The starting design is an antibody Fv, numbered sequentially along each chain, that sits against the chaperone NapD from Stappiaceae.

Target: MSETAHEHHISSAVVSVVPEHAEGVIRSLEAMADTEVHHRTDSKIVIVLEGPSEKAIGGRLAQIALLDHVLSANLVYEIIDTGTADTAATVEGGQP

Starting design: VH: EVQLQESGPGLVKPSQSLSLTCTVTGYSNISHDFWNWLRQLPGNKLEWMGYIFVDILIEYNPSLKRRISITRDTSKNQFFLQLNSVTTEDTATYYCARIDIRIIGGMDYWGQGTSVTVSS VL: DIQMTQTTSSLSASLGDRVTISCRASQDISKYFNWYQQKPDGTVKLLIYYASRLHSGVPSRFSGSGSGTDYSLTISNLDQDDIATYFCQQDYNSSSTFGGGTKLEIK

This is the structural model for those sequences.
């Protein structure tokens, strides 16, 4: 894998949380750069991440997984925009 | 471009189950986005019924939670609504709709709607 | 459930006018809020998402604003195509709800 100056990665992830602490986790996620909260339930939060590379996205997910009351953070979907037509890439998470 | 179309019976008897299919065509793959069911009751009352997002996140309107089921068949690019134990209060126009994962919460494509009447 | 209230059920205006449609949530929904247009034939289109973001292909004469509990849609330079019913929606949590709609007529 190589990173170019024109790569733009857009990924979705599911963040599993301790339910009574979901609002606090959402506040933390909303404060992070290049991270948007897309949807929330009692125990799962869907986020969208943007970054220049797979490594940047993975690093952000690792940071999210370490937040208080976060049980897991798993990729679901990724788009890599290289200045041509989008090519979708799906990451099969399968984490219960 | 993405197109959604609802199909199913237009008439259902009380106490039976309502089953609808949403067929997705165009360049979309239903394995990703949020796939929703909605209905419009008499008086222009729009009601969100539920969605499926991948097989691990399925959410339902609490008022329907005990009698609704949403499933999908990715090989056919279809997702399904089942509403059990219907009454005349379930008479409505039913819509399917997509939420693009890149748009925060907005349903950007809707089906044309299908009318369902519940009567004896 | 979070209740969404559109107190104006119908509105009549002239071509070229500027109108504002209001929607109030029963609690703070942090801009997780959308506007839809339903044409008389039943066709539904997304206009505004996340309170103020204009959906692709929607004319710039539509704009959304608001935060907390109070939100509005402004339509400038009304056109014949704007004859429709406008619905607000919250998606703050998994239990999404809609307002009752505001029917816009051009006289």

Nothing here is measured: both the structures and the effects on binding come from computation. Binder residues are marked VH or VL, and unmarked residues belong to the target.

The Fv covers the target's strands and the edge of a helix. CDR-H3 lies along H38, forming backbone hydrogen bonds with it, and reaches Y77 and I79. VH F34 rests against H38, H39 and V46, while VH F53 and VH V54 meet V76. The VL contacts are more polar: VL Y32 hydrogen-bonds to E30, VL R53 forms a salt bridge with E36, and VL Y92 and VL S94 hydrogen-bond to R40.

## Candidate 1

With VH G105Y, the modelled interface deteriorates. The CDR-H3 glycine only grazes H38, and with tyrosine in its place the complex cannot be modelled reliably. The loop may lack room for a ring or need glycine's flexibility.

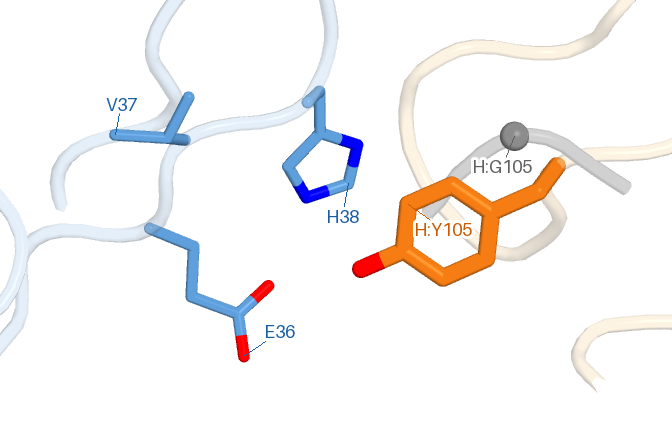
VH G105Y near target E36, V37 and H38, with the old side chain gray, the new one orange and target residues blue. Dashes in these pictures mark polar contacts in a single prediction; some don't hold up in repeat predictions, and the text doesn't count them.

## Candidate 2

VH I103L/I104T is predicted to weaken binding. VH I103 originally hydrogen-bonds to H38 through the backbone, and VH I104 lies against E36 and H38. The candidate has no dependable binding arrangement, so neither swap can be singled out.

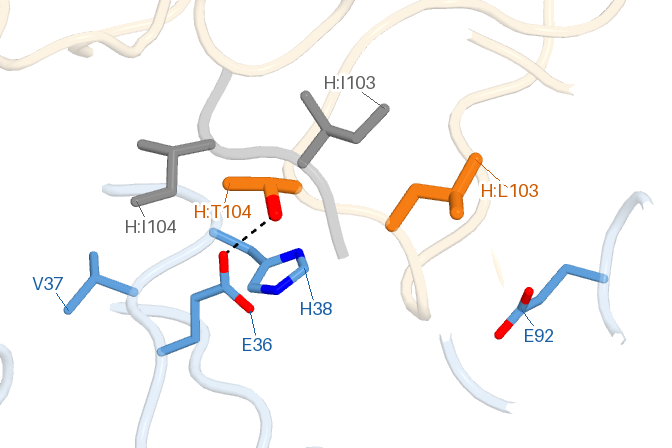
VH I103L/I104T beside target E36, V37 and H38.

## Candidate 3

For VH I103L/I104L with VL Y92R, the predicted effect is negative. The swaps alter the same CDR-H3 residues and replace a tyrosine that hydrogen-bonds to E23 and R40. Placement is again uncertain. VH I103L, shared with candidate 2, is a suspect, although an arginine near R40 could also be repelled.

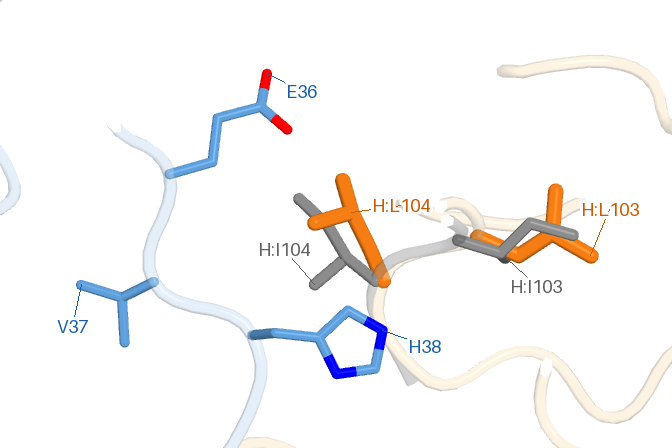
VH I103L/I104L beside target E36, V37 and H38.

## Candidate 4

VH F34I/R102Y/I103G leaves predicted binding about the same. VH Y102 extends the arginine's contact with I79 to I10, S12, V48 and Y77, and VH G103 keeps the backbone bond to H38. However, VH I34 gives up H38 and V46, the Fv shifts, and VL hydrogen bonds to V37 and R40 disappear. Gains and losses may cancel, and the starting design stays in place.

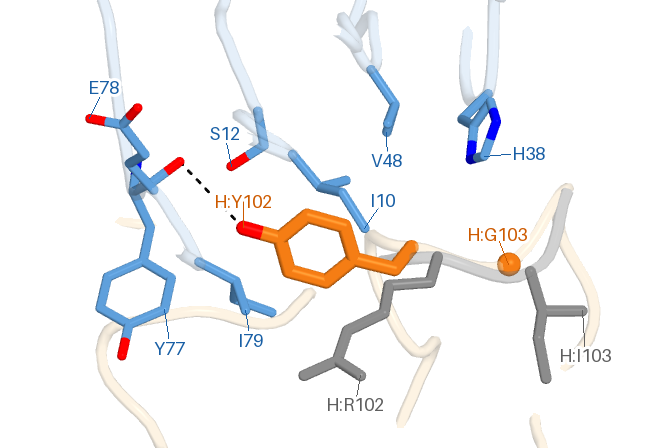
VH R102Y/I103G among target I10, S12, H38, V48, Y77 and I79.

## Candidate 5

The modelled interface improves with VH F53W. Phenylalanine at this CDR-H2 position reaches only V76, whereas tryptophan spans V14, V46 and V76, and nearby VH I56 also comes against V76. The larger ring probably covers this hydrophobic patch on the strands more completely. This becomes the best design so far.

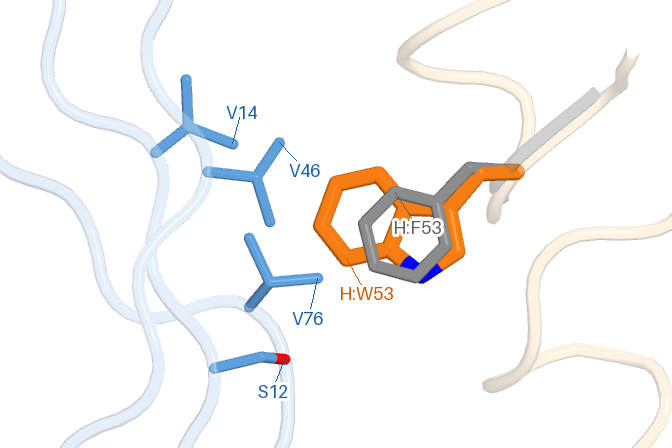
VH F53W with target S12, V14, V46 and V76.

## Candidate 6

VH D100I has a neutral predicted effect and is not kept. Aspartate and isoleucine both make only marginal contact with H38, which suggests that this side chain contributes little.

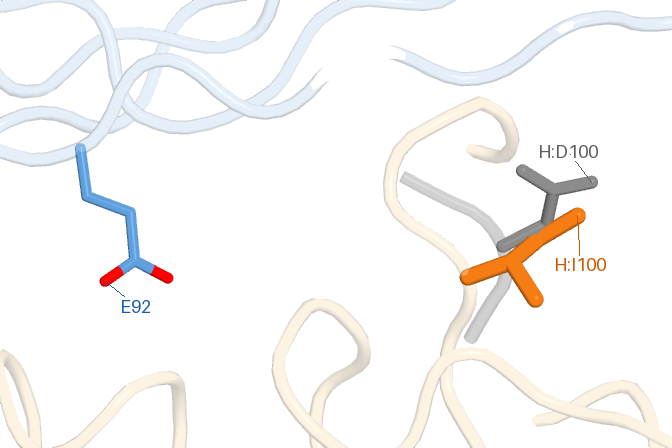
VH D100I near target E92.

## Candidate 7

With VH R102Y alone, the modelled interface holds level. Arginine touches I10 in this comparison, and tyrosine touches both I10 and I79. The arginine's hydrocarbon stem may already serve this nonpolar surface adequately, and it is retained.

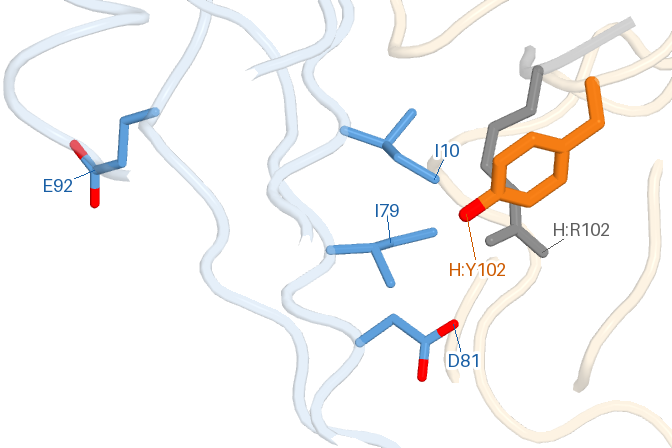
VH R102Y near target I10, I79 and D81.

## Candidate 8

VH N29D/I104V makes little difference to predicted binding. VH D29 loses the asparagine's hydrogen bond to Y77, and the shorter VH V104 keeps E36 but no longer reaches H38. VH W53 gains contact with S12. The lost contacts appear dispensable here, but neither swap is carried forward.

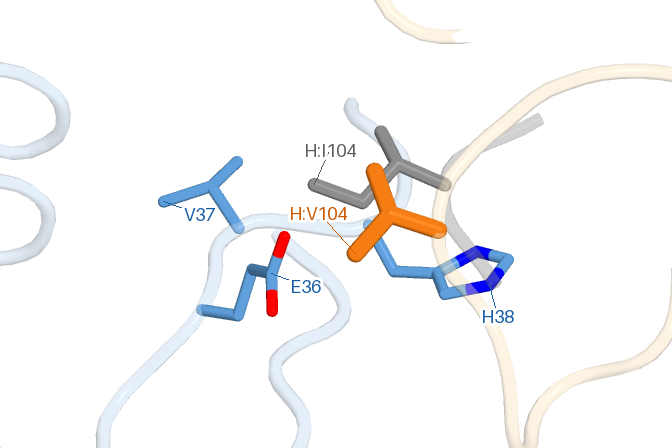
VH I104V beside target E36, V37 and H38.

## Candidate 9

VL D91H/S94A is predicted to strengthen binding greatly. In CDR-L3, VL D91 has no consistent target contact, and its histidine replacement only brushes H38. VL A94 has just a faint contact with R40, where serine made a backbone hydrogen bond. These contacts do not explain the gain. Removing a partly buried charge or changing the loop's shape might contribute, but neither swap is tested alone. Both enter the best design so far.

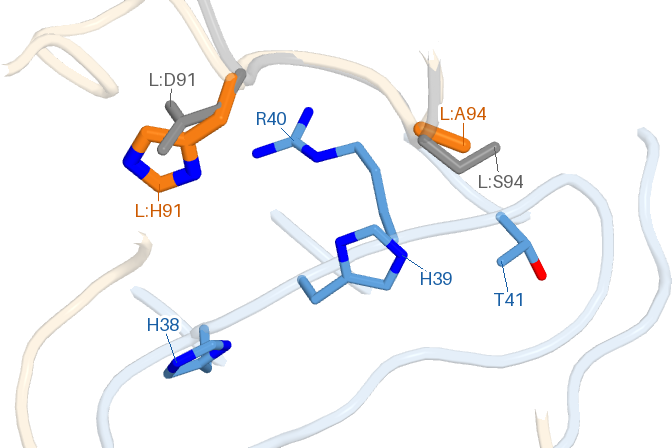
VL D91H/S94A beside target H38, H39, R40 and T41.

## Candidate 10

On this background, VH R102Y leaves the modelled interface about as good as before. Arginine now contacts I10 and I79, while tyrosine contacts only I10. The position seems to accept either side chain, and arginine stays.

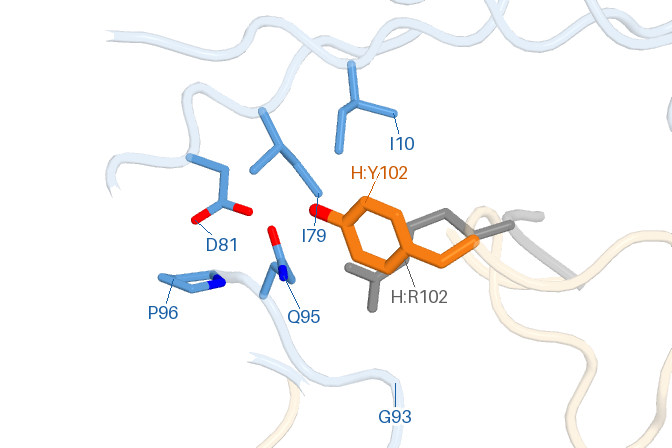
VH R102Y near target I10, I79 and D81.

## Candidate 11

The predicted effect of VH H32S/R102Y with VL F33L is negative. VH S32 still touches Y77, VH Y102 adds V48 to the contacts with I10 and I79, and VH I104 loses E36. VL position 33 makes no stable target contact either way. Because VH R102Y alone is neutral, the other swaps are likelier causes, perhaps through less coverage of Y77 or altered support for CDR-L1.

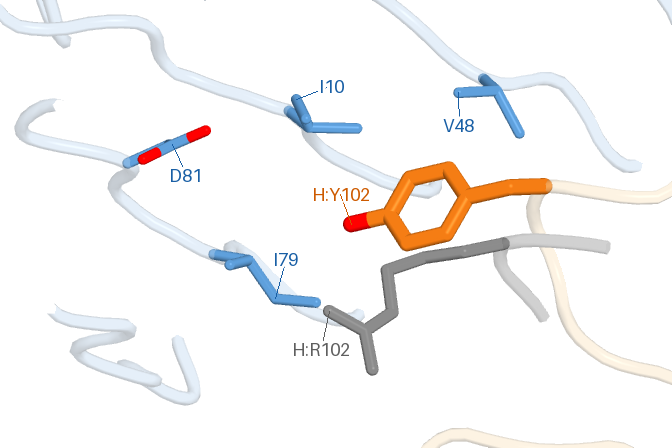
VH R102Y with target I10, V48, I79 and D81.

## Candidate 12

When VH R102Y is combined with VL S30W/Y92G, the modelled interface improves. VL W30 lies against R27 on the helix, which serine did not engage, and VL Y32 settles against E30. VL G92 gives up the tyrosine's hydrogen bond to E23 and its side-chain contact with R40, but keeps the backbone bond to R40. VH Y102 touches I10 and loses I79.

Since VH R102Y alone is neutral, the VL pair probably supplies the gain. Tryptophan suits an arginine neighbour, and glycine may make room for it, but their effects are not separated. All three swaps join the best design so far.

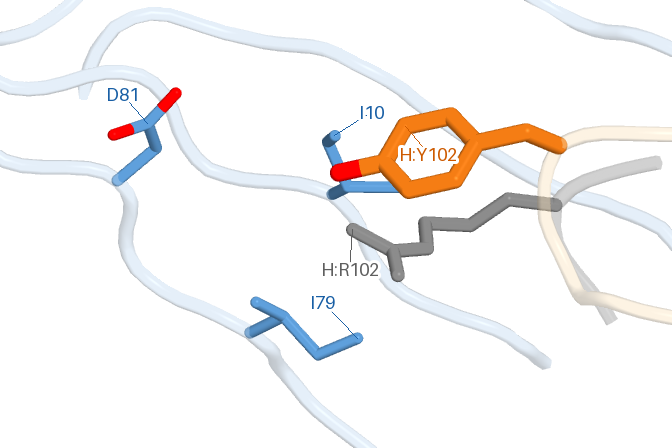
VH R102Y near target I10, I79 and D81.

## Candidate 13

VH Y51N leaves predicted binding essentially unchanged and is not adopted. By now the tyrosine only skims H39 and T41. Asparagine likewise skims H39, and VH E59 gains a hydrogen bond to that histidine, so the ring appears unnecessary.

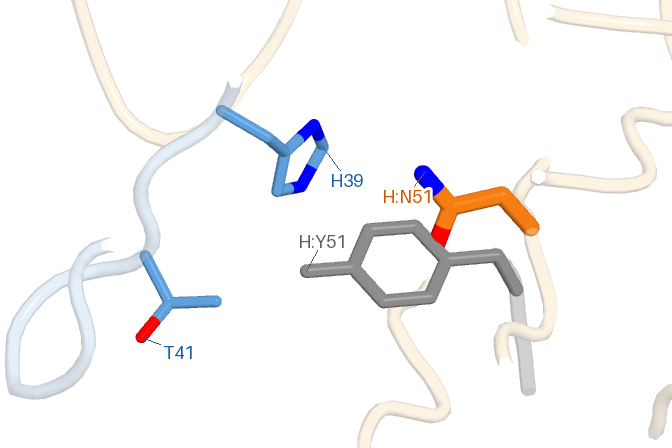
VH Y51N near target H39 and T41.

## Candidate 14

VH I103N with VL G92Y/N93R is predicted to weaken binding. VL Y92 hydrogen-bonds to E23 and R27, and VL R93 forms a salt bridge with E23 but also brings positive charge close to R40. The backbone bonds from VH position 103 to H38 and from VL position 92 to R40 are lost, as is the contact between VL A94 and T41. The new polar contacts apparently cannot offset these changes.

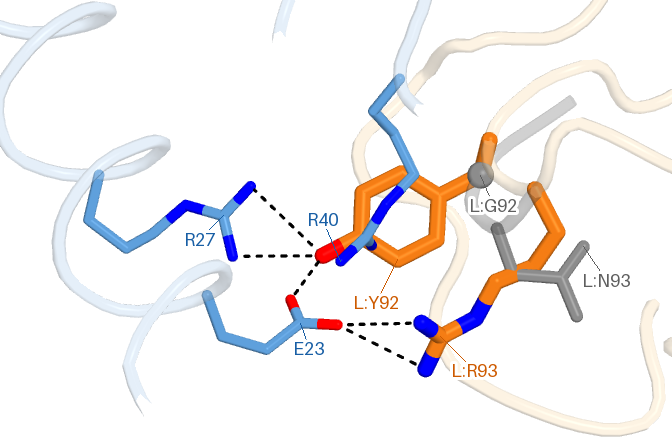
VL G92Y/N93R with target E23, R27 and R40.

## Candidate 15

With VH S31P/W53L and VL A94E, the modelled interface deteriorates sharply. VH L53 retains only a trace of contact with V46, leaving the valine patch largely uncovered. VH P31 loses the serine's slight contact with Y77, and VL E94 still touches T41 but sits near the like charge of D42. The Fv shifts, with VH V54 leaving V76 and VL W30 gaining a hydrogen bond to E23. Losing the tryptophan plausibly matters, given candidate 5, though repulsion and proline's rigidity may contribute.

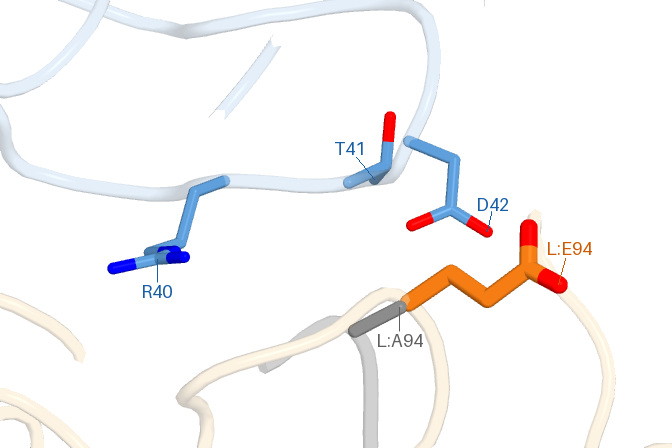
VL A94E beside target R40, T41 and D42.

## Candidate 16

The predicted effect of VH I101V is neutral. Isoleucine contacts V48, whereas the shorter valine loses that contact and shows a backbone hydrogen bond to H38. Either branched side chain seems adequate, and isoleucine remains.

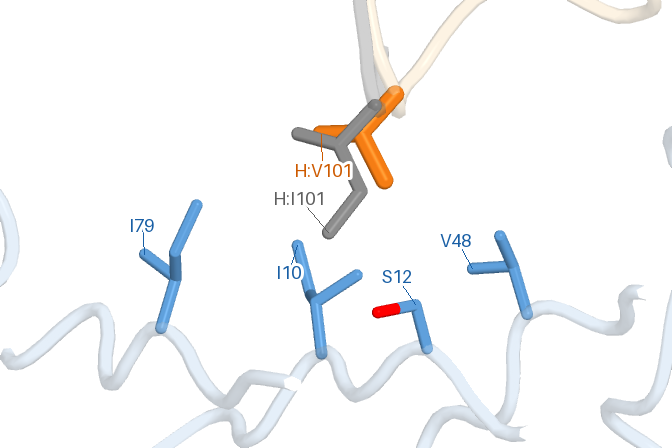
VH I101V among target I10, S12, V48 and I79.

## Candidate 17

VL G92D is predicted to weaken binding. Aspartate keeps the backbone bond to R40 and adds a salt bridge with it, but also approaches the negatively charged E23. Repulsion, the cost of shedding water or lost backbone freedom may outweigh the salt bridge, and glycine is retained.

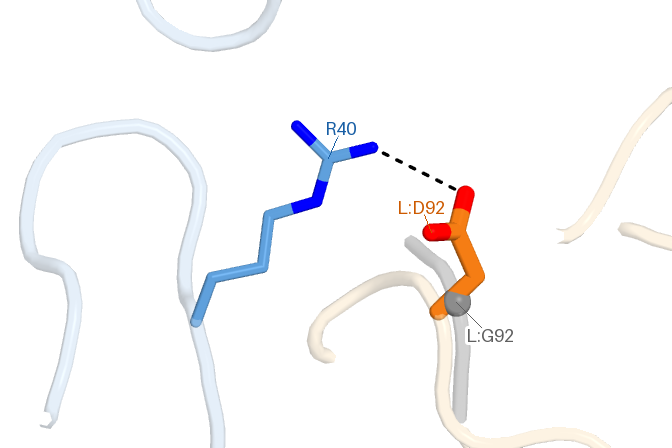
VL G92D beside target R40.

## The final design

The best design overall is candidate 12, which carries VH F53W/R102Y and VL S30W/D91H/Y92G/S94A. Its interface is modelled with confidence, and its predicted binding is far stronger than that of the starting design.

Final design: VH: EVQLQESGPGLVKPSQSLSLTCTVTGYSNISHDFWNWLRQLPGNKLEWMGYIWVDILIEYNPSLKRRISITRDTSKNQFFLQLNSVTTEDTATYYCARIDIYIIGGMDYWGQGTSVTVSS VL: DIQMTQTTSSLSASLGDRVTISCRASQDIWKYFNWYQQKPDGTVKLLIYYASRLHSGVPSRFSGSGSGTDYSLTISNLDQDDIATYFCQQHGNASSTFGGGTKLEIK

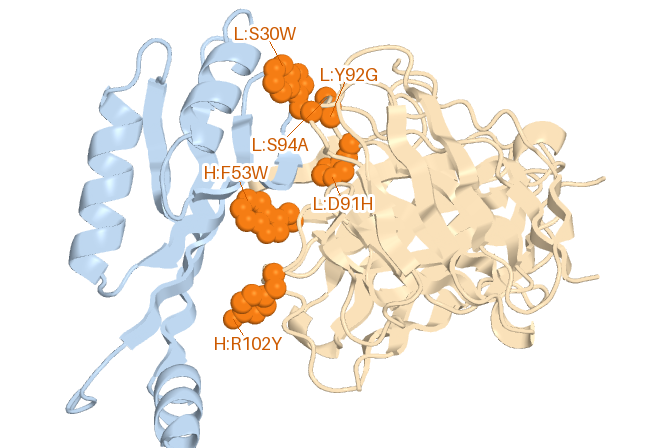
The whole final complex, with the target pale blue, the binder pale orange and side chains that differ from the start as orange spheres.

## What the target wants

The predictions favor a large aromatic side chain at VH 53, covering V14, V46 and V76; tryptophan here is the only swap that helps when made alone. They also favor keeping CDR-H3 along H38, with the backbone bond from VH 103, a branched hydrophobic residue at VH 104 and glycine rather than tyrosine at VH 105. VH 51, 100, 101 and 102 tolerate the alternatives tried.

Across the helix and the region around R40, the favored combination is VL W30 against R27, VL G92 bonded to R40 through the backbone, and VL H91 with VL A94, a pair whose large predicted benefit remains unexplained. VL Y32 at E30 and VL R53 at E36 persist in the final design but are never varied.

The predictions disfavor new charges at VL 92 to 94, although only VL G92D is tested alone. E23, R40 and D42 lie close to this loop, so a side chain that attracts one target charge can end up beside another that repels it.